# Side-chain substitutions in a minibinder for Mycoplasma NAD kinase

The target is NAD kinase from Mycoplasma, possibly a single domain of it: MKYSLVTNNYDKTNSIKNELIELLNKNNFVEDEKNPDIVFVIGGDGTFLVAIHKYQHLLDKLVFAPIKFGGIGFYTNKNRIEDLQEAICCDLLKNANITQLGLLEVNFNDKKVYAINEIKVTNHTRPLTTKIYINDELLEEFKGTGLVFATPSGSTGFMKSANGAIIYPEVSLYEMQELMPVSTNKFRTLNAPVIFSDQQQIKLELDSLDKVGLSADTFEYDLESKNLLVKLSSKKINLLNLSKHKISKTEILNDIFVLNDKTKS

The starting design is a minibinder of 74 residues: GFEDLSPAHQAELLQSAEFLRRLYAYFKATGELDSPELIYDFKADEDDGVYYFELVAFPDASGEVRVRISPSSR

In silico complex, binder last:
């Protein structure tokens, strides 16, 4: 089986990395950074995003295996190193459970990029003005600082900070939220988050590209066309899930957003 | 009221007001304002409830752009 590693630069990561490399070498795995079958991720959710973007050209073929490391993350909580050791030593990875996560895609400049968390279209120095179409029907002419689109996985990130809804289940849905929408007596915006299915695609017709930024997760792109198309991708992320007693989404939400850590008081 | 917001939300509200004032100037200069007022609805979640404010940018009697901040019902 061919593998690749994506890690952060923390000292604690090196111990786990070395342990994994030894295990894989003993069990006839071969490192192939260009054409892996499986990508092991050692780090937090940010390291996972780096791995997804590094291999976005191979998403249909790849399995991602984030290794639990330190605190609780949204993507990096399913695979303990001990369970991975057992699975590798017993040749059980071929039949391991796979969790599929949805992706957003944005089509712009005659190209396509993917986001597992969110796509943002923003202007931080001037107003953003854009027509918003749902399946080619005009919804509104938006004026404000931007728009964000999130998957269910991403609804707990920037979208939550933007007052969007958390989409608890892993379903073929995505959410659009307006950032600082403004109105007059003659123009208004919906001024509410909207949840769509894979049956809706959203076209943005920008009035200007000046200082307009596009990001997919943490990665930024330059715009050369005033038209962007956002929708759920037919591609999915294949995530290794070895957990016999996996931490629930409720526990993750409680730990990250609700539980008051008294040591921080 | 404003005094019921956390310091972080108070700062965010005031920053939103300043940004709305700048948006007014831009939309007026580009001819996109079809009304004397530009409106932004602000929301903040606090421990004791959700607070809503309406921010309105408008020209005062001298033509200077000002922002009025008012509690709102939604």
């Amino acid at each position: 089986m061919k593998y690749s590693l994506v890690t952060n630069n923390y000292d604690k990561t090196n111990s786990i990395k070395n342990e994994l490399i030894e295990l894989l070498n003993k069990n006839n795995f071969v490192e192939d950074e260009k054409n892996p079958d499986i990508v092991f991720v050692i780090g937090g959710d940010g390291t996972f995003l780096v791995a997804i973007h590094k291999y976005q050209h191979l998403l249909d073929k790849l399995v991602f295996a984030p290794i639990k490391f330190g605190g609780i993350g949204f993507y990096t909580n399913k695979n303990r190193i001990e369970d991975l050791q057992e699975a590798i030593c017993c040749d059980l990875l071929k039949n391991a459970n796979i969790t599929q996560l949805g992706l957003l895609e944005v089509n712009f400049n005659d190209k396509k990029v993917y986001a597992i968390n969110e796509i943002k279209v923003t202007n931080h120095t001037r107003p953003l003005t854009t027509k918003i179409y749902i399946n080619d029907e005009l919804l509104e002419e938006f004026k404000g600082t931007g728009l964000v689109f999130a998957t269910p996985s991403g609804s707990t990130g920037f979208m939550k900070s933007a007052n969007g809804a958390i989409i608890y289940p892993e379903v073929s849905l995505y959410e659009m939220q307006e950032l600082m929408p403004v109105s007059t007596n003659k123009f208004r915006t919906l001024n509410a988050p909207v949840i769509f299915s894979d049956q809706q695609q959203i076209k943005l017709e920008l009035d200007s590209l000046d200082k307009v930024g596009l990001s997919a997760d943490t990665f930024e792109y330059d715009l050369e066309s005033k038209n962007l198309l956002v929708k759920l991708s037919s591609k999915k992320i294949n995530l290794l899930n070895l957990s016999k007693h996996k931490i629930s989404k409720t526990e993750i939400l409680n730990d990250i957003f609700v539980l008051n850590d008294k040591t921080k008081s | 009221g404003f005094e019921d917001l956390s310091p972080a939300h108070q700062a965010e509200l005031l920053q939103s007001a300043e940004f709305l004032r700048r948006l007014y100037a831009y939309f007026k200069a580009t001819g996109e304002l079809d009304s004397p007022e530009l409106i932004y609805d602000f929301k903040a979640d606090e421990d004791d409830g959700v607070y809503y404010f309406e921010l309105v940018a408008f020209p005062d009697a001298s033509g200077e752009v000002r922002v009025r901040i008012s509690p709102s019902s939604r």

The site on the target consists mostly of loops. One runs from M180 to F187, beginning with the nonpolar M180, P181 and V182 and continuing through the polar S183, T184, N185 and K186. Another carries T125, R126 and P127. A strand contributes K143, G144 and T145, and the loop residues N163, N191 and D207 complete the surface.

Each variant makes one substitution in the reference, meaning the best design so far. However plausible they look, all structures and binding effects here are computed, not measured.

## L20V

On the matter of L20V, predicted binding suffers. Position 20 lies in the binder's first helix, where valine is shorter than leucine and generally a poorer helix former. Either property could matter, but neither design can be placed reliably on the target, so contacts offer no explanation.

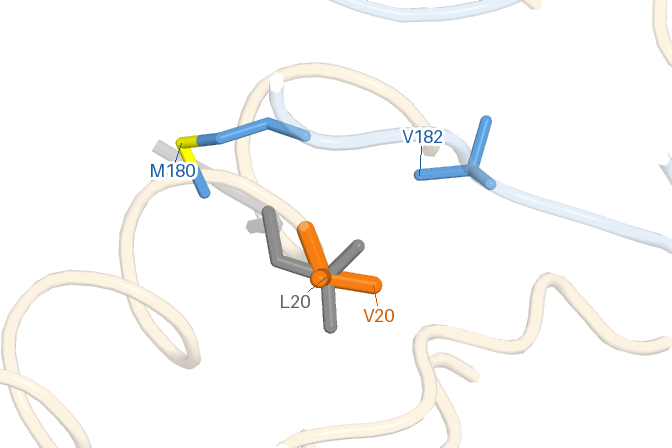
L20V beside target M180 and V182, with the old side chain in gray, the new one in orange and target residues in blue. The close-ups each come from a single predicted structure, whose polar contacts are dashed; the discussion ignores those that don't recur across predictions.

## F27L

So here's the deal with the F27L variant: it is predicted to bind worse than the starting design. The same helix gives up an aromatic ring for a smaller aliphatic group. Lost nonpolar surface is a possible cause, though the binding geometry is uncertain before and after.

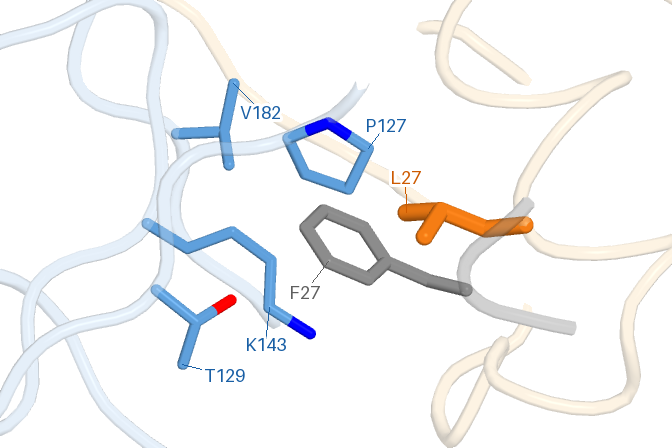
F27L with target P127, T129, K143 and V182.

## Y40I

There is reason to expect that Y40I weakens binding. Position 40 is in the binder's first strand, and isoleucine usually suits strands, which suggests that the cost comes from removing tyrosine's ring or hydroxyl. There is no dependable model of either complex to check this against.

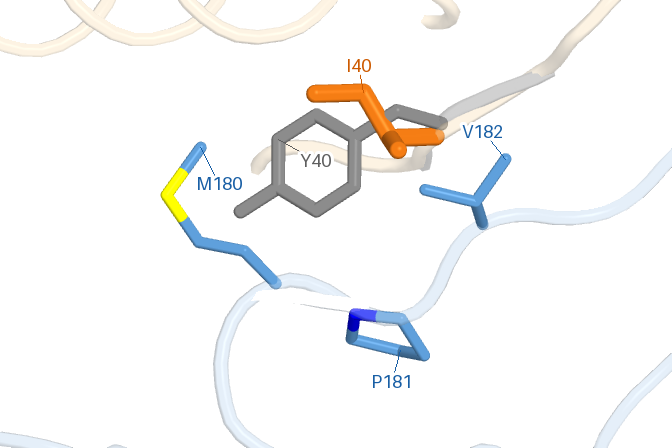
Y40I with target M180, P181 and V182.

## L38D

The L38D variant is predicted to bind the target worse. A hydrophobic residue in the binder's first strand becomes a charged one that is costly to bury and poorly suited to strands. With the binder's placement unresolved, those are only possible reasons.

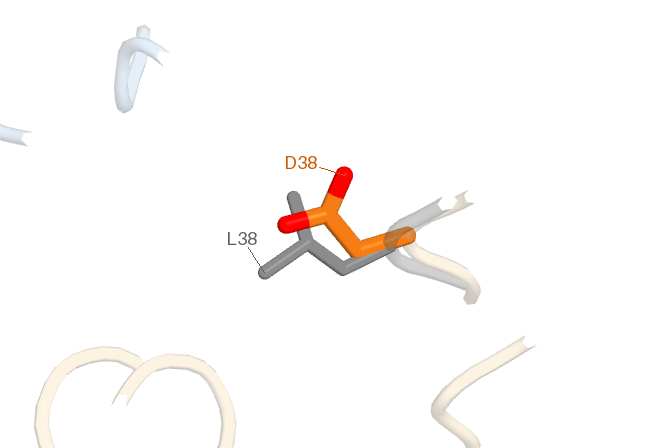
L38D, with the old binder laid onto the new pose and no target residue near enough to draw.

## S16A

With S16A, modelled binding suffers. Alanine removes a hydroxyl from the binder's first helix and would normally favor helical structure. Neither design settles convincingly on the target, and the result remains unexplained.

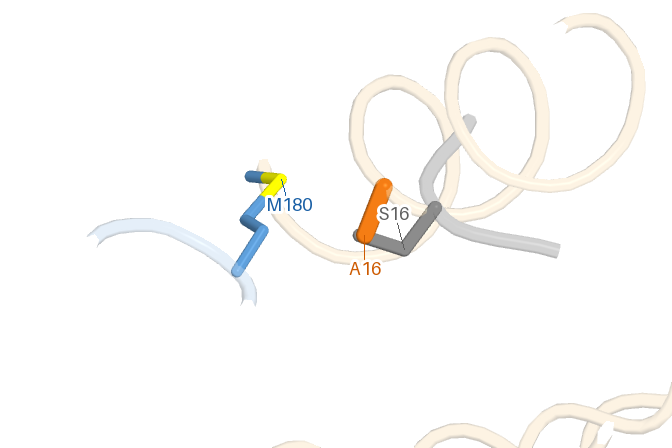
S16A with target M180.

## I39L

Here's the deal with I39L: it is expected to bind worse. Leucine lacks the branching next to the backbone that makes isoleucine a good strand residue, so it may support the binder's first strand less well. No trustworthy contacts are available to test that idea. The starting design is still the reference.

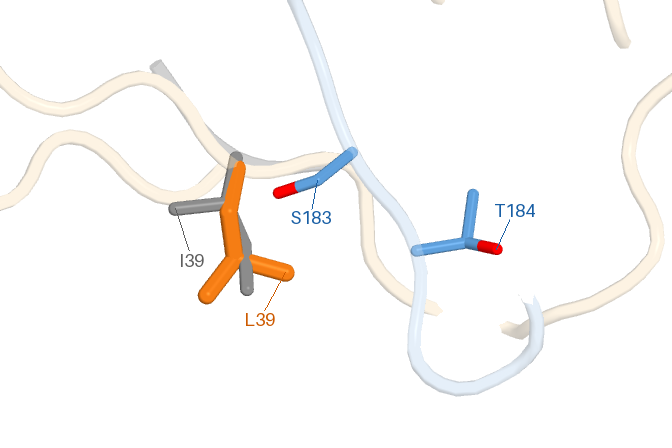
I39L with target S183 and T184.

## L23F

There is reason to expect that L23F makes binding far stronger. With leucine at this position in its first helix, the binder has no well-defined place on the target. With phenylalanine it does, and the ring rests against target P127, G144, T145 and V182.

The chemistry makes sense: proline and valine offer nonpolar surfaces, while glycine has no side chain and lets a flat ring approach the backbone. Phenylalanine probably has the breadth to span these separate stretches of the target at once. L23F is carried forward in the new reference.

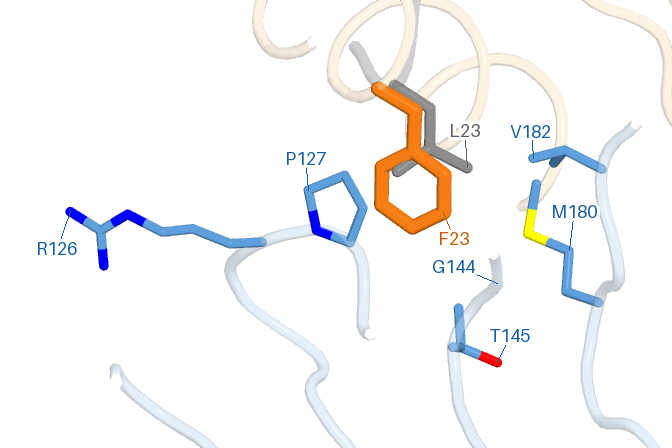
L23F with target R126, P127, G144, T145, M180 and V182.

## F23V

The F23V variant binds far worse in the prediction. The ring that lay against target P127, G144, T145 and V182 is gone, and the binder's placement becomes uncertain again. Valine is presumably too short to bridge that surface, so F23 stays.

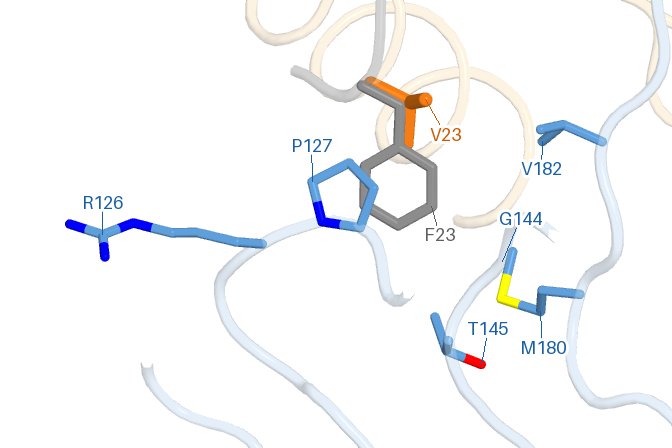
F23V with target R126, P127, G144, T145, M180 and V182.

## F19T

On the matter of F19T, predicted binding improves. Both phenylalanine and threonine at this position in the binder's first helix lie against target M180. The difference appears one turn along, where binder F23 gains contact with target R126.

One reading is that the smaller threonine maintains the methionine contact while leaving the neighboring ring more room to settle. F19T joins L23F in the reference.

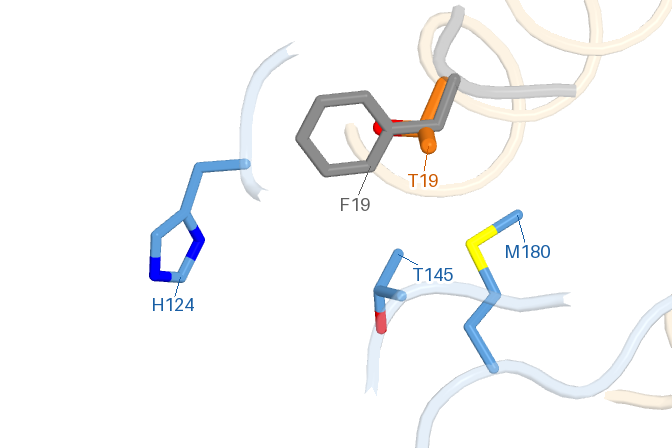
F19T with target H124, T145 and M180.

## L20W

So here's the deal with L20W: its computed binding is far worse. Tryptophan touches target M180 and V182 just as leucine does, but the surrounding interface shifts. Binder F23 loses target V182, which binder F27 picks up. Binder D34 loses its backbone hydrogen bond to target K186, while gaining contact with target N185 and a hydrogen bond to that residue's backbone.

Binder E32 also moves away from the like charge of target D207, yet that relief is evidently not enough. The bulky indole probably pushes the helix out of its preferred fit. The reference keeps L20.

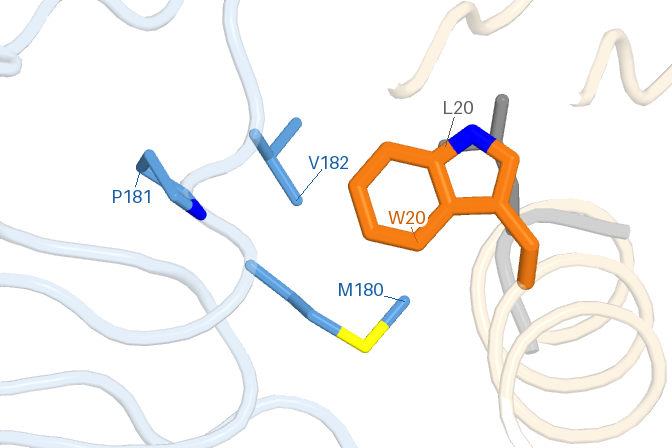
L20W with target M180, P181 and V182.

## E37D

There is reason to expect that E37D makes binding neither stronger nor weaker. This binder loop residue only grazes target S183 and T184, whether it is glutamate or aspartate. Shortening a peripheral side chain while preserving its charge seems to change little, and the reference retains E37.

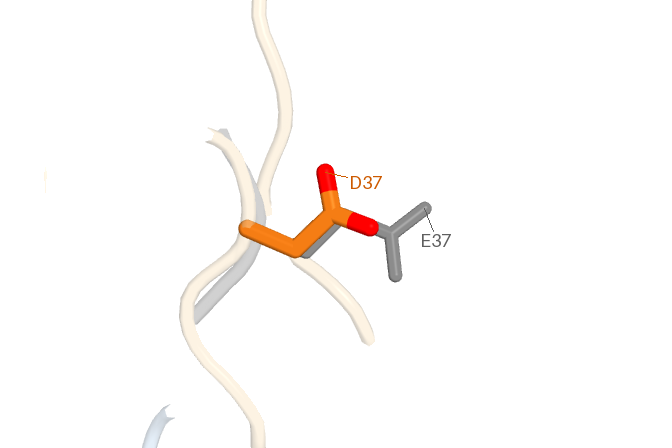
E37D, with no target residue close enough to draw.

## F23I

The F23I variant is predicted to bind the target worse. Phenylalanine reaches target R126, P127, G144, T145 and V182, whereas isoleucine holds on to P127 alone. The salt bridge between binder E32 and target K143 disappears too.

Leucine, valine and isoleucine all fall short of phenylalanine here, which suggests that the ring's size and shape matter beyond simple hydrophobicity. F23 remains in place.

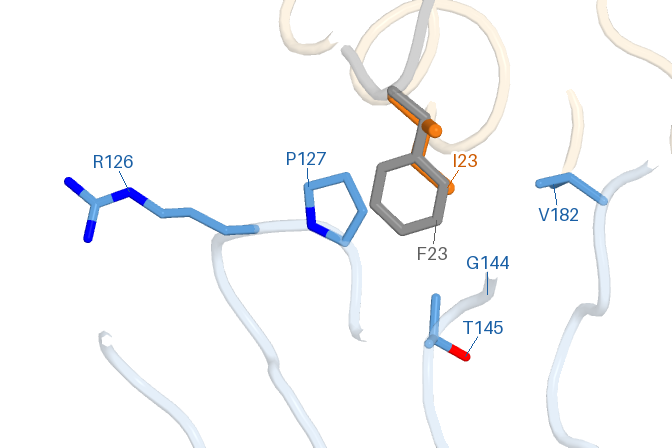
F23I with target R126, P127, G144, T145 and V182.

## I39R

As for I39R, modelled binding is essentially unaffected. This binder strand position forms a backbone-to-backbone hydrogen bond with target S183, and arginine preserves it. A bond that needs no side-chain atoms may explain why such a different residue is tolerated. Binder S35 loses its hydrogen bond to target N185 at no clear net cost, and the reference is unchanged.

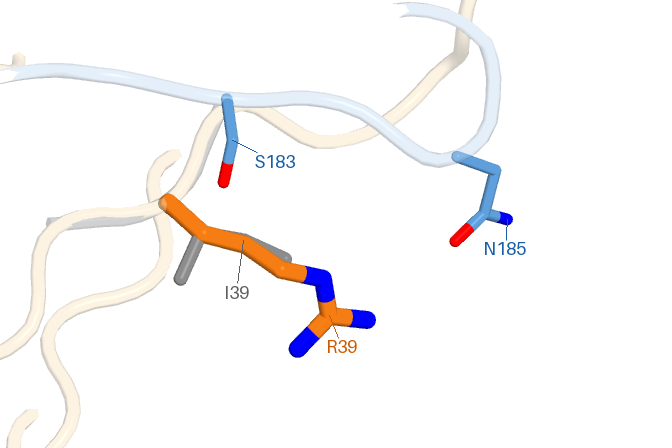
I39R with target S183 and N185.

## Y40L

Here's the deal with the Y40L variant: it is expected to bind worse. Tyrosine lies against target M180 and P181, but leucine reaches only M180. Binder L20 also loses its contact with target M180, and a new hydrogen bond from binder D41 to target N191 does not make up the difference.

Aromatic rings often sit well against proline, so the missing ring could account for both this result and that of Y40I. The reference keeps Y40.

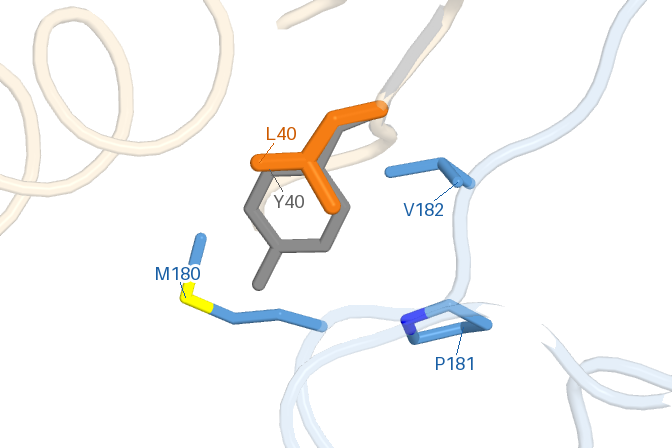
Y40L with target M180, P181 and V182.

## I39L in the current reference

There is reason to expect that I39L now leaves binding about the same. The main-chain hydrogen bond to target S183 persists, and leucine adds some packing against that serine without a clear benefit. I39 stays.

The same substitution is unfavorable in the starting design, which lacks F23 and T19. An outcome in one sequence therefore need not transfer to another, even a close relative.

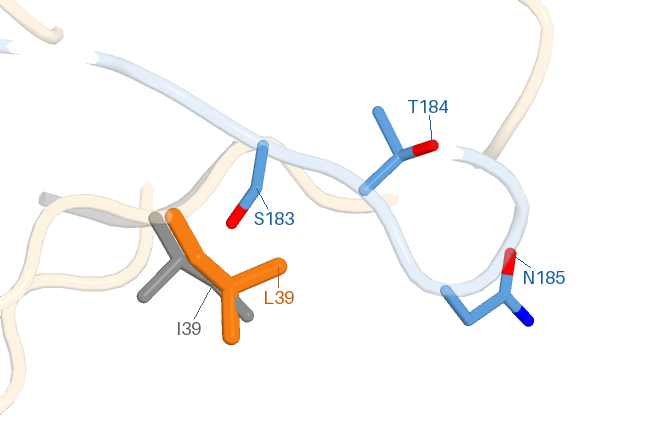
I39L with target S183, T184 and N185.

## D34Y

The D34Y variant binds worse in the model. From its binder loop, aspartate hydrogen-bonds to target T184, sits against target K186 and makes a backbone hydrogen bond to that lysine. Tyrosine merely brushes K186, and the salt bridge from binder E32 to target K143 is lost as well.

A small, negatively charged side chain seems well matched to a hydroxyl and a nearby lysine, while a large ring may displace the loop. D34 is retained.

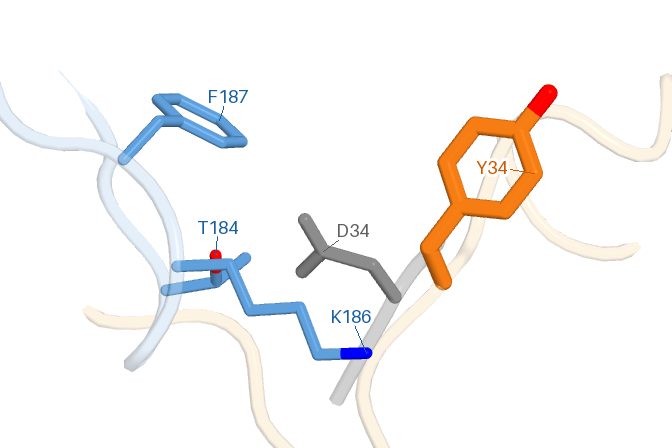
D34Y with target T184, K186 and F187.

## D45N

On the matter of D45N, predicted binding improves. Aspartate at this position in the binder's first strand makes only glancing contact with target N163, whereas asparagine forms a hydrogen bond to it.

The two side chains are nearly the same size, but a neutral amide can donate as well as accept hydrogen bonds, and it sheds water more easily than a carboxylate. That probably makes it a better partner for the target's amide. D45N is carried forward.

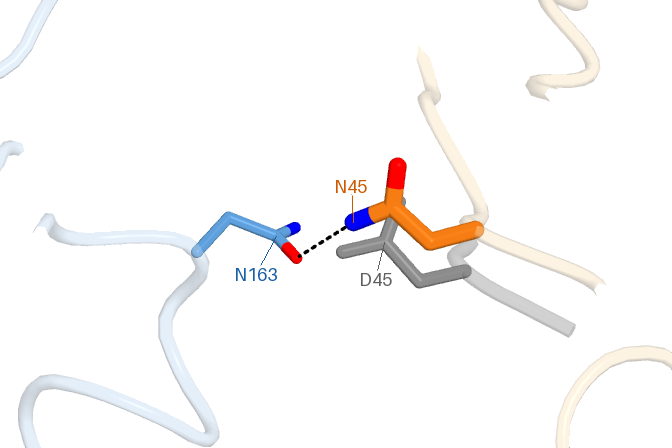
D45N with target N163.

## F19T+L23F+D45N

The best design overall carries F19T+L23F+D45N. It is predicted to bind far better than the starting design, with a well-defined modelled interface.

Its sequence is: GFEDLSPAHQAELLQSAETLRRFYAYFKATGELDSPELIYDFKANEDDGVYYFELVAFPDASGEVRVRISPSSR

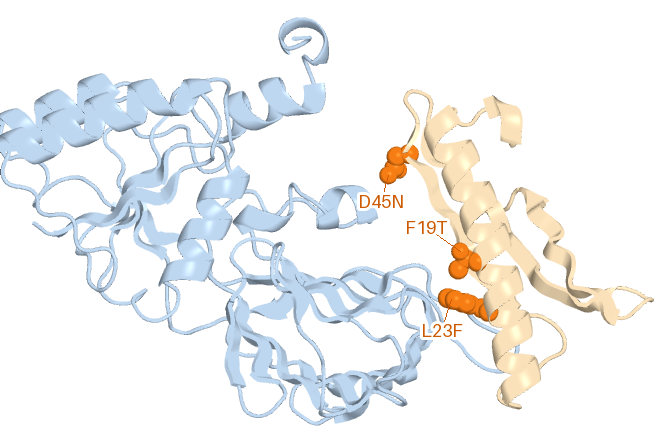
The whole final complex, with the target in pale blue, the binder in pale orange and the side chains changed by F19T+L23F+D45N as orange spheres.

## What this target wants from a binder

Above all, the predictions favor phenylalanine at binder position 23, spanning target R126, P127, G144, T145 and V182. The helix around it extends the contact: binder Y26 lies against target R126 and P127, binder F27 meets target P127 and K143, and binder R22 hydrogen-bonds to the backbone of target T125. No variant tests R22 or Y26, so their importance is inferred from the structure alone.

Around target M180 to V182, size appears to matter. The predictions prefer a compact threonine to phenylalanine at binder position 19, and leucine to either valine or tryptophan at 20. On the binder's strand they favor a hydrophobic L38 against target V182 and an aromatic Y40 against target M180 and P181.

The polar parts of the site are best served, in these models, by matching polar groups: binder D34 at target T184 and K186, and a neutral amide at binder position 45 for target N163. Binder E32 adds a salt bridge to target K143, though it is never varied and sits near the like charge of target D207. Binder position 39 bonds to target S183 through its backbone and tolerates leucine or arginine once F23 and T19 are present, while position 37 accepts either acidic residue.

On the binder, the predictions argue against replacing the rings at 23, 27 and 40 with aliphatic side chains, placing bulky aromatics at 19, 20 or 34, and putting aspartate at 38. They also prefer serine to alanine at 16, for reasons the contacts do not reveal.